# Fitting a minibinder to an EVE domain protein

How does a small protein grip a surface crowded with charge? This site, on an EVE domain-containing protein from Bacillales, is mostly helical and rich in lysine and arginine, with some glutamates and nonpolar residues among them. Lysine and arginine carry charged tips on hydrocarbon stems, so a binder faces a problem of both electrostatics and packing.

Target sequence: MLLEKSQTRKHQNTWIFQGNPDDFKIDQYISENNEIWWSLNQQHFLDEISKGDIVYIWRSDGKKRGTGGIIARGIISGEPSLSISPSKYWIKNPKDNEKFLIPITIESHLVNVHFIRRAELKEHPQLNDLLILRMANNTNYLVKEEHAKLLHKIWGKYTKLHTKQMRRNELKDTVVNDLEADKAQFDSYYKDGEIKSYYGNRYERKAKNRLRAIEIHGTTCAVCGFDFEDVYGEHGKDFIEIHHKNPLSKLEEATEIDPRTDLVPVCSNCHRMLHRDREHVLSVEELKDIIKNRRENNERNPTKNFSVSR

Starting minibinder: MTLAEVAELLGGPFESIEDLADAFLDFQAFGGSDDDDDGDDDDDDFLSSEESDSVWRLILRELDDD

Structure prediction before any mutation:
């Protein structure tokens, strides 16, 4: 029994499956379930649908004209089967008993965020001839390969930015809480001020810079590799101190701190060591060299036991 | 909204669309915790749904594909 294995890659199909939000609570269904089922109403596609095919979920306009578009991507996870389409998500009870249903594992979705809108596809010079844009009455659409390649790239761009947004929101709560804890420890506060009174602008800028530095560089000390979560578990999650490479960049009046180049994550021990001599703040590289040289010296004298008293 | 109008709103100018996108995400995350000269701390300093969608469309059109 010989199979044509060279064709499996080129036969991965991409689909658009459409639903009407006036008939079915599509947004809730997608957001609450990792596994979903979709009807196959264009039955001539039974021979072309395969496990592993990519499916984009299209929400039609419903009551709000012009609001339709692609809200999710998934992978066909099994064979079509005759089944009843049960769901608490139906708004208008379906009349028929059995339909061919396609099982789909949801990979990602853009429910409640900016999704790929019909208008944006119509403006795209290479996607404006997608069949669904001019023949919007079908449930199932096979997407041409050249269109599919573009949709995959666009979907990647949308979901990457959404993932970044979600992470940034998560970090905001942590970073703000850490800054408030630092303020409470340092002094009683200025005036009857809150953190919002005289320091409002500076407070937000410190929070943004810390958040951006964590996003870009992570939470591993650039000098010694310490990570608070590795040691303290959940209690240390997303915590790291941020060091300004250029001392002049600590002056917010000097304008532009670029978190990519000006900031670096450091643990509390290394941060203290970098600043131990106030007139000569060490560079990250200088402190790394100090550690490296000490380690090499210890390896050369392996029985040397330095009491901490020194 | 135009790119220039968005940039001015977000504290530009910006050297790249990536920097503008980052500023927008910061605005979305910190929009209610900025300067307090307004006296009343409410949600009026954020974009309407239509304005936010317009900014999203502009950014996503201009960003390079991965």
């Amino acid at each position: 029994m010989l199979l044509e294995k060279s064709q499996t890659r080129k036969h991965q199909n991409t689909w658009i499956f459409q639903g009407n939000p006036d008939d079915f609570k599509i947004d809730q269904y997608i957001s609450e379930n990792n596994e979903i089922w979709w009807s196959l109403n264009q039955q001539h596609f039974l021979d072309e649908i395969s496990k592993g095919d990519i499916v984009y979920i299209w929400r039609s306009d419903g009551k709000k004209r012009g609001t339709g578009g692609i809200i999710a991507r998934g992978i066909i996870s099994g064979e079509p089967s005759l089944s009843i389409s049960p769901s608490k998500y139906w708004i208008k009870n379906p009349k028929d008993n059995e339909k061919f249903l396609i099982p789909i594992t949801i990979e990602s979705h853009l429910v409640n965020v900016h999704f790929i809108r019909r208008a944006e596809l119509k403006e795209h010079p290479q996607l404006n001839d997608l069949l669904i844009l001019r023949m919007a009455n079908n449930t199932n659409y096979l997407v041409k390969e050249e269109h599919a390649k573009l949709l995959h790239k666009i979907w990647g761009k949308y979901t990457k930015l959404h993932t970044k947004q979600m992470r940034r929101n998560e970090l905001k709560d942590t970073v703000v809480n850490d800054l408030e804890a630092d303020k409470a420890q340092f002094d009683s506060y200025y005036k009857d001020g809150e953190i919002k009174s005289y320091y409002g602008n500076r407070y937000e800028r410190k929070a943004k810079n810390r958040l951006r530095a964590i996003e870009i560089h992570g939470t591993t000390c650039a000098v010694c590799g310490f990570d608070f979560e590795d040691v303290y578990g959940e209690h240390g999650k997303d915590f790291i101190e941020i060091h300004h490479k250029n001392p002049l960049s600590k002056l917010e009046e000097a304008t532009e701190i670029d978190p990519r180049t000006d900031l670096v994550p450091v643990c509390s021990n290394c941060h203290r060591m970098l600043h131990r001599d106030r007139e000569h703040v060490l560079s990250v590289e200088e402190l790394k060299d100090i550690i490296k040289n000490r380690r090499e010296n210890n390896e050369r004298n392996p029985t040397k036991n330095f009491s901490v008293s020194r | 909204m135009t790119l220039a109008e968005v940039a001015e709103l977000l504290g530009g100018p910006f050297e790249s669309i990536e920097d503008l996108a980052d500023a927008f995400l910061d605005f979305q995350a910190f929009g209610g915790s900025d300067d307090d000269d307004d006296g009343d701390d409410d949600d009026d300093d954020f974009l309407s749904s239509e304005e936010s969608d317009s900014v999203w469309r502009l950014i996503l059109r201009e960003l390079d594909d991965d």

Every structure and binding verdict here comes from computation, not experiment. Each mutant is compared with its parent, the best design so far. The binder has 66 residues, and every residue numbered above 100 belongs to the target.

## Helix 2 and the basic face

True or false: with leucine 25 to phenylalanine, is the binder predicted to bind less well than the parent?

Result: True, predicted binding weakens, so the parent stays. Binder Leu25, in helix 2, rests against the target's Lys164, Gln165 and Arg168. The mutant has no reliable pose, but a rigid ring may fit among these long side chains less easily than leucine.

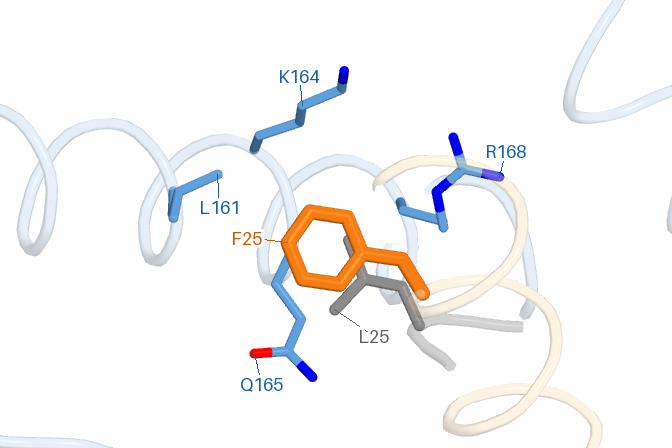
Leucine 25 to phenylalanine, with the old side chain gray, the new one orange, and target Leu161, Lys164, Gln165 and Arg168 blue. The close-ups each come from a single predicted structure, whose polar contacts are dashed; the description keeps to bonds found in a majority of the models.

Is the combination of alanine 29 to tyrosine, aspartate 34 to lysine and arginine 57 to leucine a gain, a loss or neutral?

Result: A predicted loss, and the edits are dropped. In the parent, Ala29 makes a backbone hydrogen bond to target Lys172, loop residue Asp34 lies near the like-charged Glu204, and Arg57 in helix 3 pairs with Glu123. The mutant's placement is uncertain. Added bulk at 29 or the missing salt bridge could outweigh any relief of repulsion at 34.

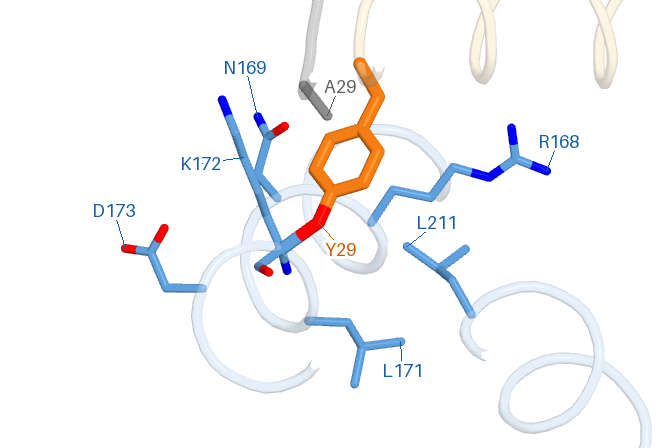
Alanine 29 to tyrosine, near target Arg168, Asn169, Lys172 and Leu211.

How does predicted affinity change with phenylalanine 30 to alanine, isoleucine 59 to threonine and aspartate 65 to valine?

Result: It falls sharply, and the parent stays. Binder Phe30 nestles among target Lys172, Glu204, Ala207, Lys208 and Leu211. Ile59 only grazes Leu161, while Asp65 forms a salt bridge with Lys157. No dependable pose emerges. Losing the broadly packed ring is a plausible cause, though these edits are not separated.

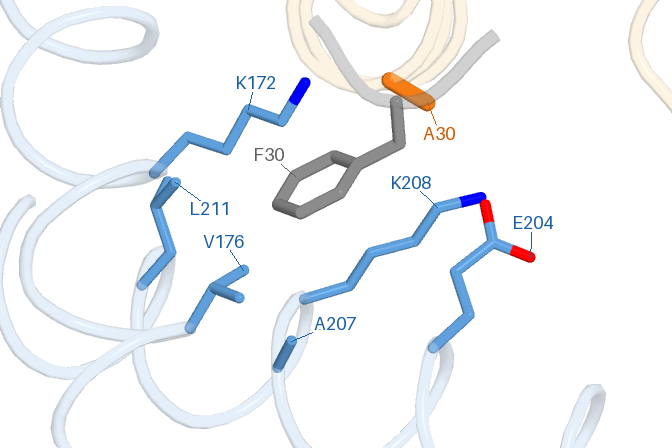
Phenylalanine 30 to alanine, overlaid on the parent's pose, with target Lys172, Glu204, Ala207, Lys208 and Leu211.

## Around target His114 and Leu161

After tryptophan 56 to alanine, how well is the binder expected to bind?

Result: Probably better than before, and this mutant becomes the parent. In helix 3, Trp56 touches target His114, Leu161 and Gln165, whereas Ala56 keeps only His114. Binder Leu25 now reaches Leu161, and Arg57 hydrogen-bonds to the backbone of Phe115. There are costs: Asp53 loses its hydrogen bond to His114, and Arg57 gives up its Glu123 salt bridge and nears the positive Arg117. Removing the bulky indole may let both helices settle more snugly.

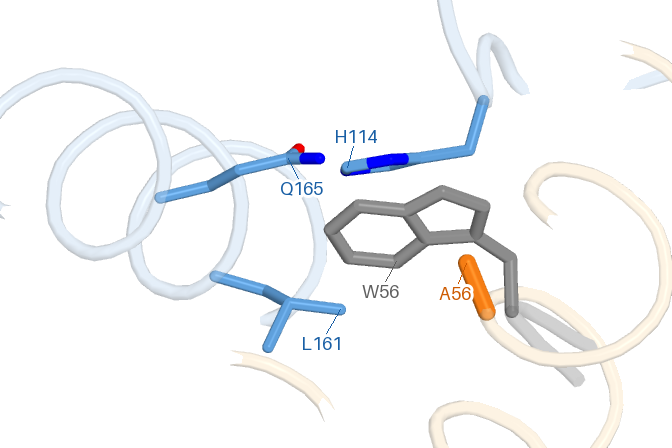
Tryptophan 56 to alanine, beside target His114, Leu161 and Gln165.

Is the interaction likely to be reinforced by leucine 25 to glutamate?

Result: No, it is predicted to be badly undermined, and Leu25 stays. This leucine now contacts target Leu161 as well as Lys164, Gln165 and Arg168. Glutamate yields no trustworthy pose despite the positive neighbours, suggesting that the position meets their hydrocarbon stems, where burying a charge is costly.

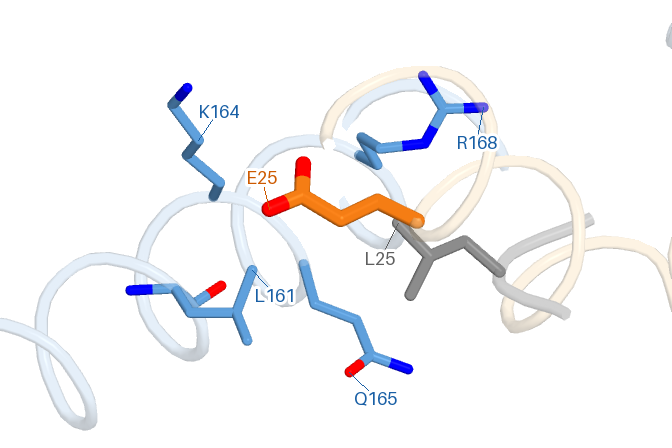
Leucine 25 to glutamate, among target Leu161, Lys164, Gln165 and Arg168.

True or false: with leucine 25 to glutamine, aspartate 42 to lysine and arginine 57 to methionine, does predicted binding fall below the parent's?

Result: True, far below, and none is kept. Glutamine makes the Leu25 packing site polar. Methionine cannot reproduce Arg57's salt bridge with target Glu120 or its hydrogen bond to the Phe115 backbone. Loop residue Asp42 has no lasting partner. Either helix edit could be responsible, but the mutant cannot be placed reliably.

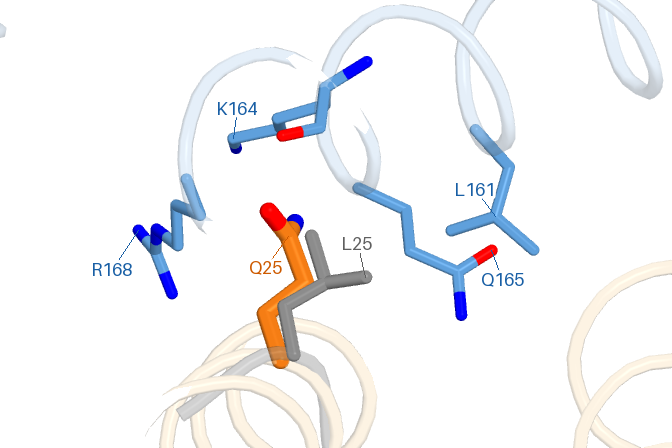
Leucine 25 to glutamine, overlaid on the parent's pose, with target Leu161, Lys164, Gln165 and Arg168.

## Along helix 3

Is arginine 61 to glutamate a gain, a loss or neutral for binding?

Result: A large predicted loss, so Arg61 stays. It only brushes target Glu120 and Glu123, and the mutant has no settled pose, so contacts alone do not explain the size. Charges act at a distance, however, and those two glutamates probably repel another.

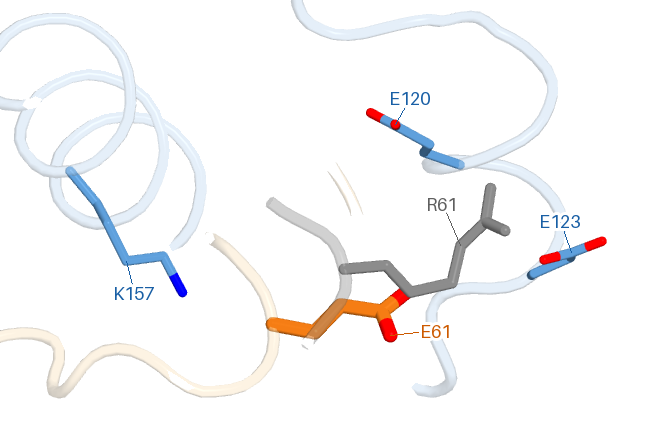
Arginine 61 to glutamate, with target Glu120, Glu123 and Lys157.

What happens to predicted affinity with aspartate 53 to glutamine?

Result: It rises, and Gln53 is carried forward. Asp53 forms a salt bridge with target Arg117. Gln53 instead hydrogen-bonds to the Asn112 backbone and lies against Val113 and His114. Glutamine reaches farther and can donate a hydrogen bond, which may be worth more here than the ion pair.

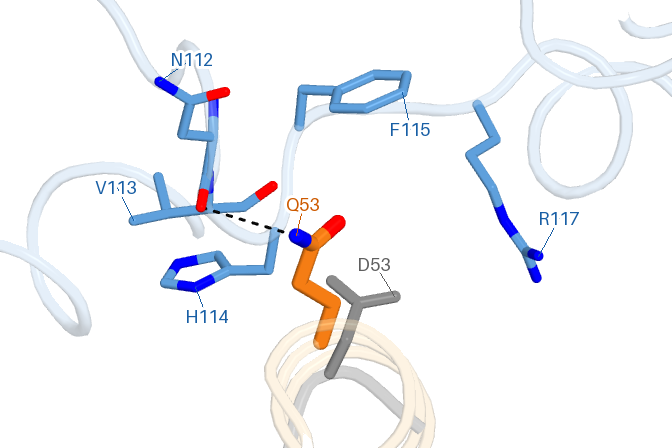
Aspartate 53 to glutamine, beside target Asn112, Val113, His114 and Arg117.

After leucine 60 to valine, how well is the binder expected to bind?

Result: Probably less well, so Leu60 stays. Leucine contacts target His114, Lys157, Tyr158 and Leu161, with a backbone hydrogen bond to Lys157. Valine retains only the packing against Lys157 and Tyr158, and binder Gln53 loses hold of Asn112 and Val113. New contacts, including binder Phe24 and Ser52 with His114, apparently cannot make up for the shorter side chain.

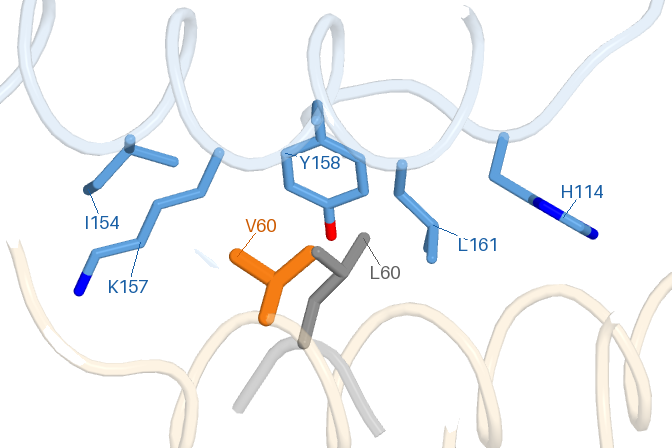
Leucine 60 to valine, with target His114, Lys157, Tyr158 and Leu161.

## The loops and adjoining helices

Is the interaction likely to be reinforced by serine 33 to leucine?

Result: No, predicted binding is left about as it is, and the parent stays. Loop residue Ser33 skims target Glu204 and Lys208, while Leu33 meets Val176. A nonpolar contact from a presumably mobile loop may add little.

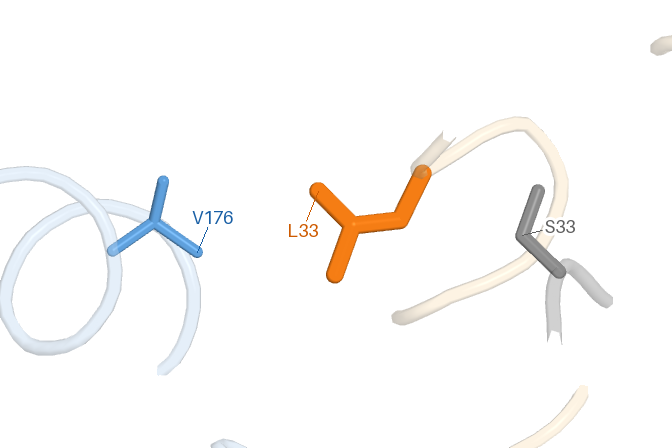
Serine 33 to leucine near target Val176, with the parent overlaid on the mutant's pose.

True or false: with leucine 25 to lysine, phenylalanine 30 to valine and leucine 63 to isoleucine, is modelled binding weaker than the parent's?

Result: True, much weaker, and the edits are discarded. Lys25 would bring positive charge beside target Lys164 and Arg168, and Val30 would fill less of the space by Ala207 and Leu211. Leu63 bonds to Lys157 through its backbone, which isoleucine could also do. The first two edits are thus likelier causes, though no convincing pose supports this.

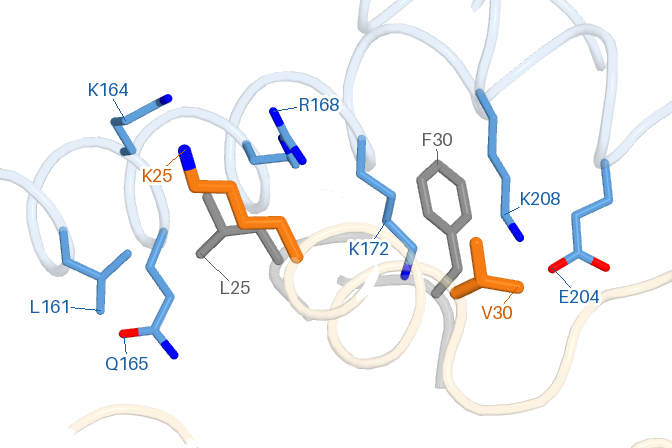
Leucine 25 to lysine and phenylalanine 30 to valine, overlaid on the parent's pose, with target Leu161, Lys164, Arg168, Lys172 and Lys208.

Do alanine 29 to serine, alanine 56 to valine and aspartate 65 to glutamine amount to a gain, a loss or no change?

Result: A large predicted loss, leaving the parent in place. Binder Ala29 lightly touches target Arg168, Asn169 and Lys172, Ala56 sits against His114, and Asp65 pairs with Lys157. Valine may crowd His114, and glutamine gives up the salt bridge, but the pose is uncertain and no edit can be singled out.

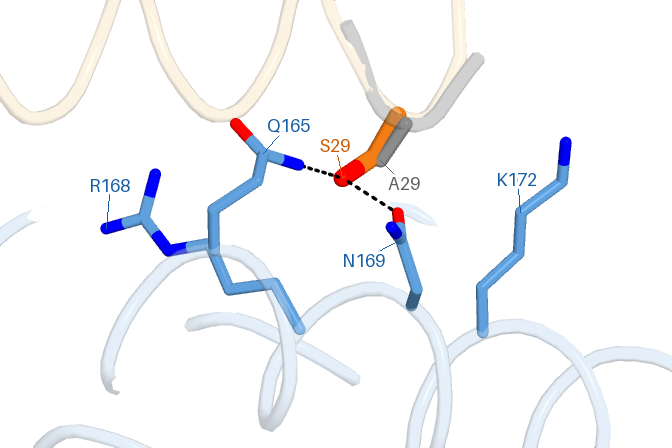
Alanine 29 to serine, near target Gln165, Arg168, Asn169 and Lys172.

## The mixed-charge patch and the packing sites

How does predicted affinity respond to glutamine 28 to leucine, serine 54 to arginine and arginine 57 to glutamate?

Result: It rises, and all three edits enter the parent. Leu28 packs against target Gln165, which Gln28 only grazes. Ser54 has no steady partner, but Arg54 forms salt bridges with Glu120 and Glu123. Arg57 pairs with Glu120 while sitting near Arg117, and Glu57 reverses that arrangement. Binder Gln53 leaves Asn112 and takes over Arg57's hydrogen bond to the Phe115 backbone, while Phe24 and Ser52 engage His114.

The new charge layout may match the target better, although Arg54 lies near Arg117 and Glu57 near Glu120. The credit belongs to the edits as a group.

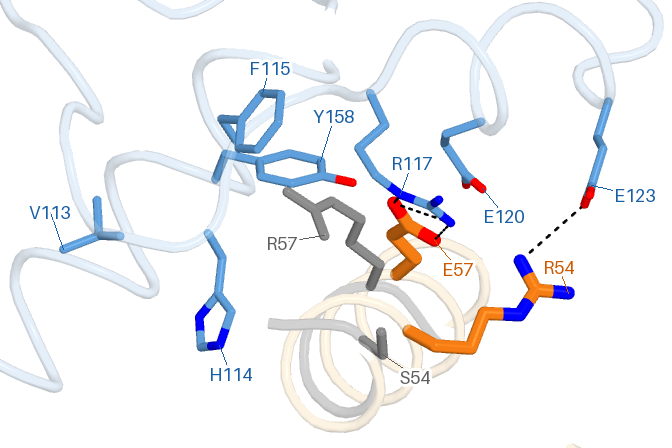
Arginine 57 to glutamate and serine 54 to arginine, with target His114, Phe115, Arg117, Glu120 and Glu123.

After phenylalanine 30 to tryptophan, how well is the binder expected to bind?

Result: Probably about as well as before, and Phe30 stays. Trp30 keeps the contacts with target Lys172, Glu204, Ala207, Lys208 and Leu211 and adds Val176. The site seems to accept a larger ring without rewarding it.

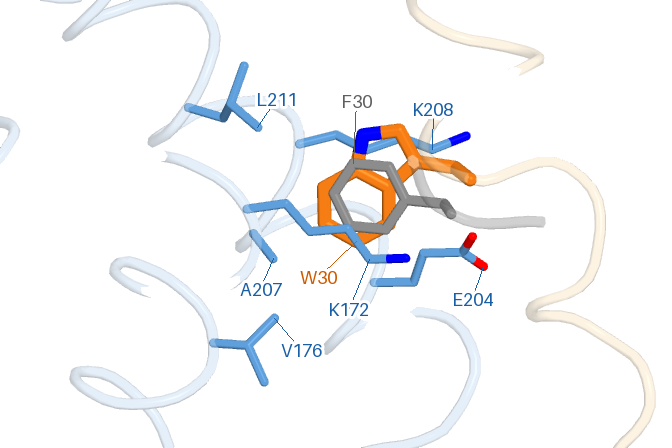
Phenylalanine 30 to tryptophan, among target Lys172, Val176, Glu204, Ala207, Lys208 and Leu211.

In the current parent, is serine 33 to leucine likely to reinforce the interaction?

Result: No, predicted binding is essentially unchanged, and Ser33 stays. This time leucine leans on target Glu204, which serine scarcely reaches. Its change of partner between parents suggests that this loop position has no well-defined pocket.

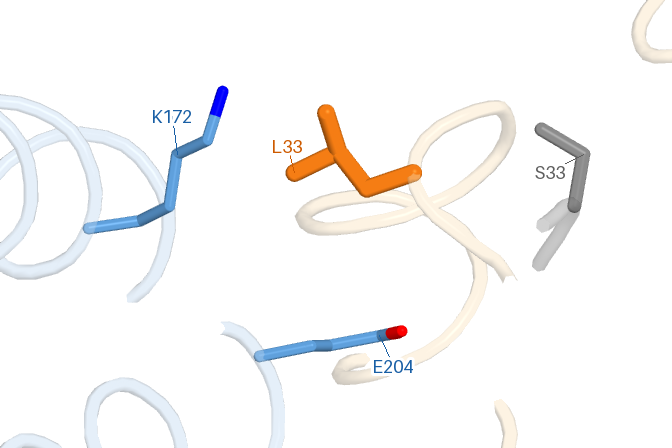
Serine 33 to leucine near target Lys172 and Glu204, with the parent overlaid on the mutant's pose.

True or false: with leucine 60 to phenylalanine, does predicted binding fall short of the parent's?

Result: True, by a wide margin, so Leu60 stays. Phe60 keeps the packing against target Lys157, Tyr158 and Leu161 and the backbone hydrogen bond, so its own contacts do not explain the drop. Elsewhere, binder Leu28 gains His114 and Gln53 bonds to Tyr158, but Arg54 and Arg61 lose their salt bridges with Glu120. The larger ring may shift helix 3 away from its best fit.

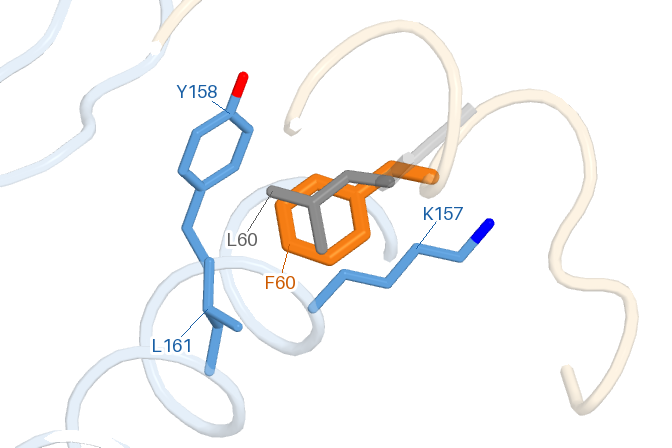
Leucine 60 to phenylalanine, against target Lys157, Tyr158 and Leu161.

Is the combination of glutamine 53 to aspartate, glutamate 57 to tyrosine and arginine 61 to tyrosine a gain, a loss or neutral?

Result: A predicted loss, and the parent stays. Asp53 still touches target Arg117 but lacks glutamine's contacts with His114 and the Phe115 backbone. Tyr57 trades the Arg117 salt bridge for packing at His124, while still touching Glu120. Tyr61 rests on His124 and Pro125 instead of pairing with Glu120 and Glu123. Taken together, the aromatic contacts appear not to repay the lost polar ones.

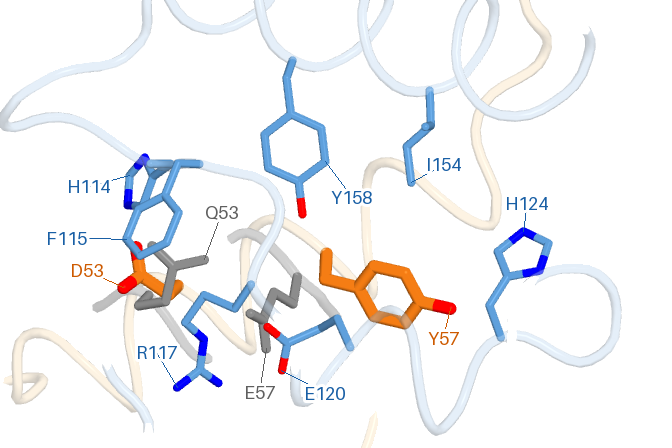
Glutamate 57 to tyrosine and glutamine 53 to aspartate, with target His114, Phe115, Arg117, Glu120 and His124.

## The whole interface

The best design carries glutamine 28 to leucine, aspartate 53 to glutamine, serine 54 to arginine, tryptophan 56 to alanine and arginine 57 to glutamate. It is predicted to bind far better than the starting design, with a confidently modelled interface.

Final sequence: MTLAEVAELLGGPFESIEDLADAFLDFLAFGGSDDDDDGDDDDDDFLSSEESQRVAELILRELDDD

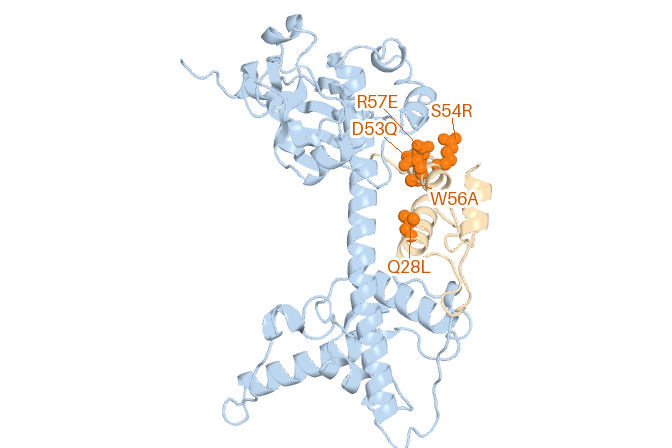
The final complex, with the target pale blue, the binder pale orange, and side chains that differ from the start as orange spheres.

On binder helix 2, the predictions favor leucine at 25, against target Leu161 and the nearby hydrocarbon stems, and phenylalanine or tryptophan at 30. Acidic residues flank this packing in the model, although none of the following is tested by an edit: Asp19 pairs with target Arg260, Asp22 with Arg168 and Arg212, and Asp26 with Arg168.

On helix 3, they favor a small alanine at 56 beside target His114, leucine at 60, and glutamine at 53 to reach the target backbone. Arg61 suits the acidic Glu120 and Glu123, while Arg54, Glu57 and helix 2's Leu28 are favored as a set.

They argue against phenylalanine or a charged or polar side chain at 25, tryptophan at 56, valine or phenylalanine at 60, and negative charge at 61. Extra nonpolar bulk at 30 or 33 brings no clear predicted benefit. Overall, the predictions favor closely sized nonpolar side chains, surrounded by charges matched to their local partners.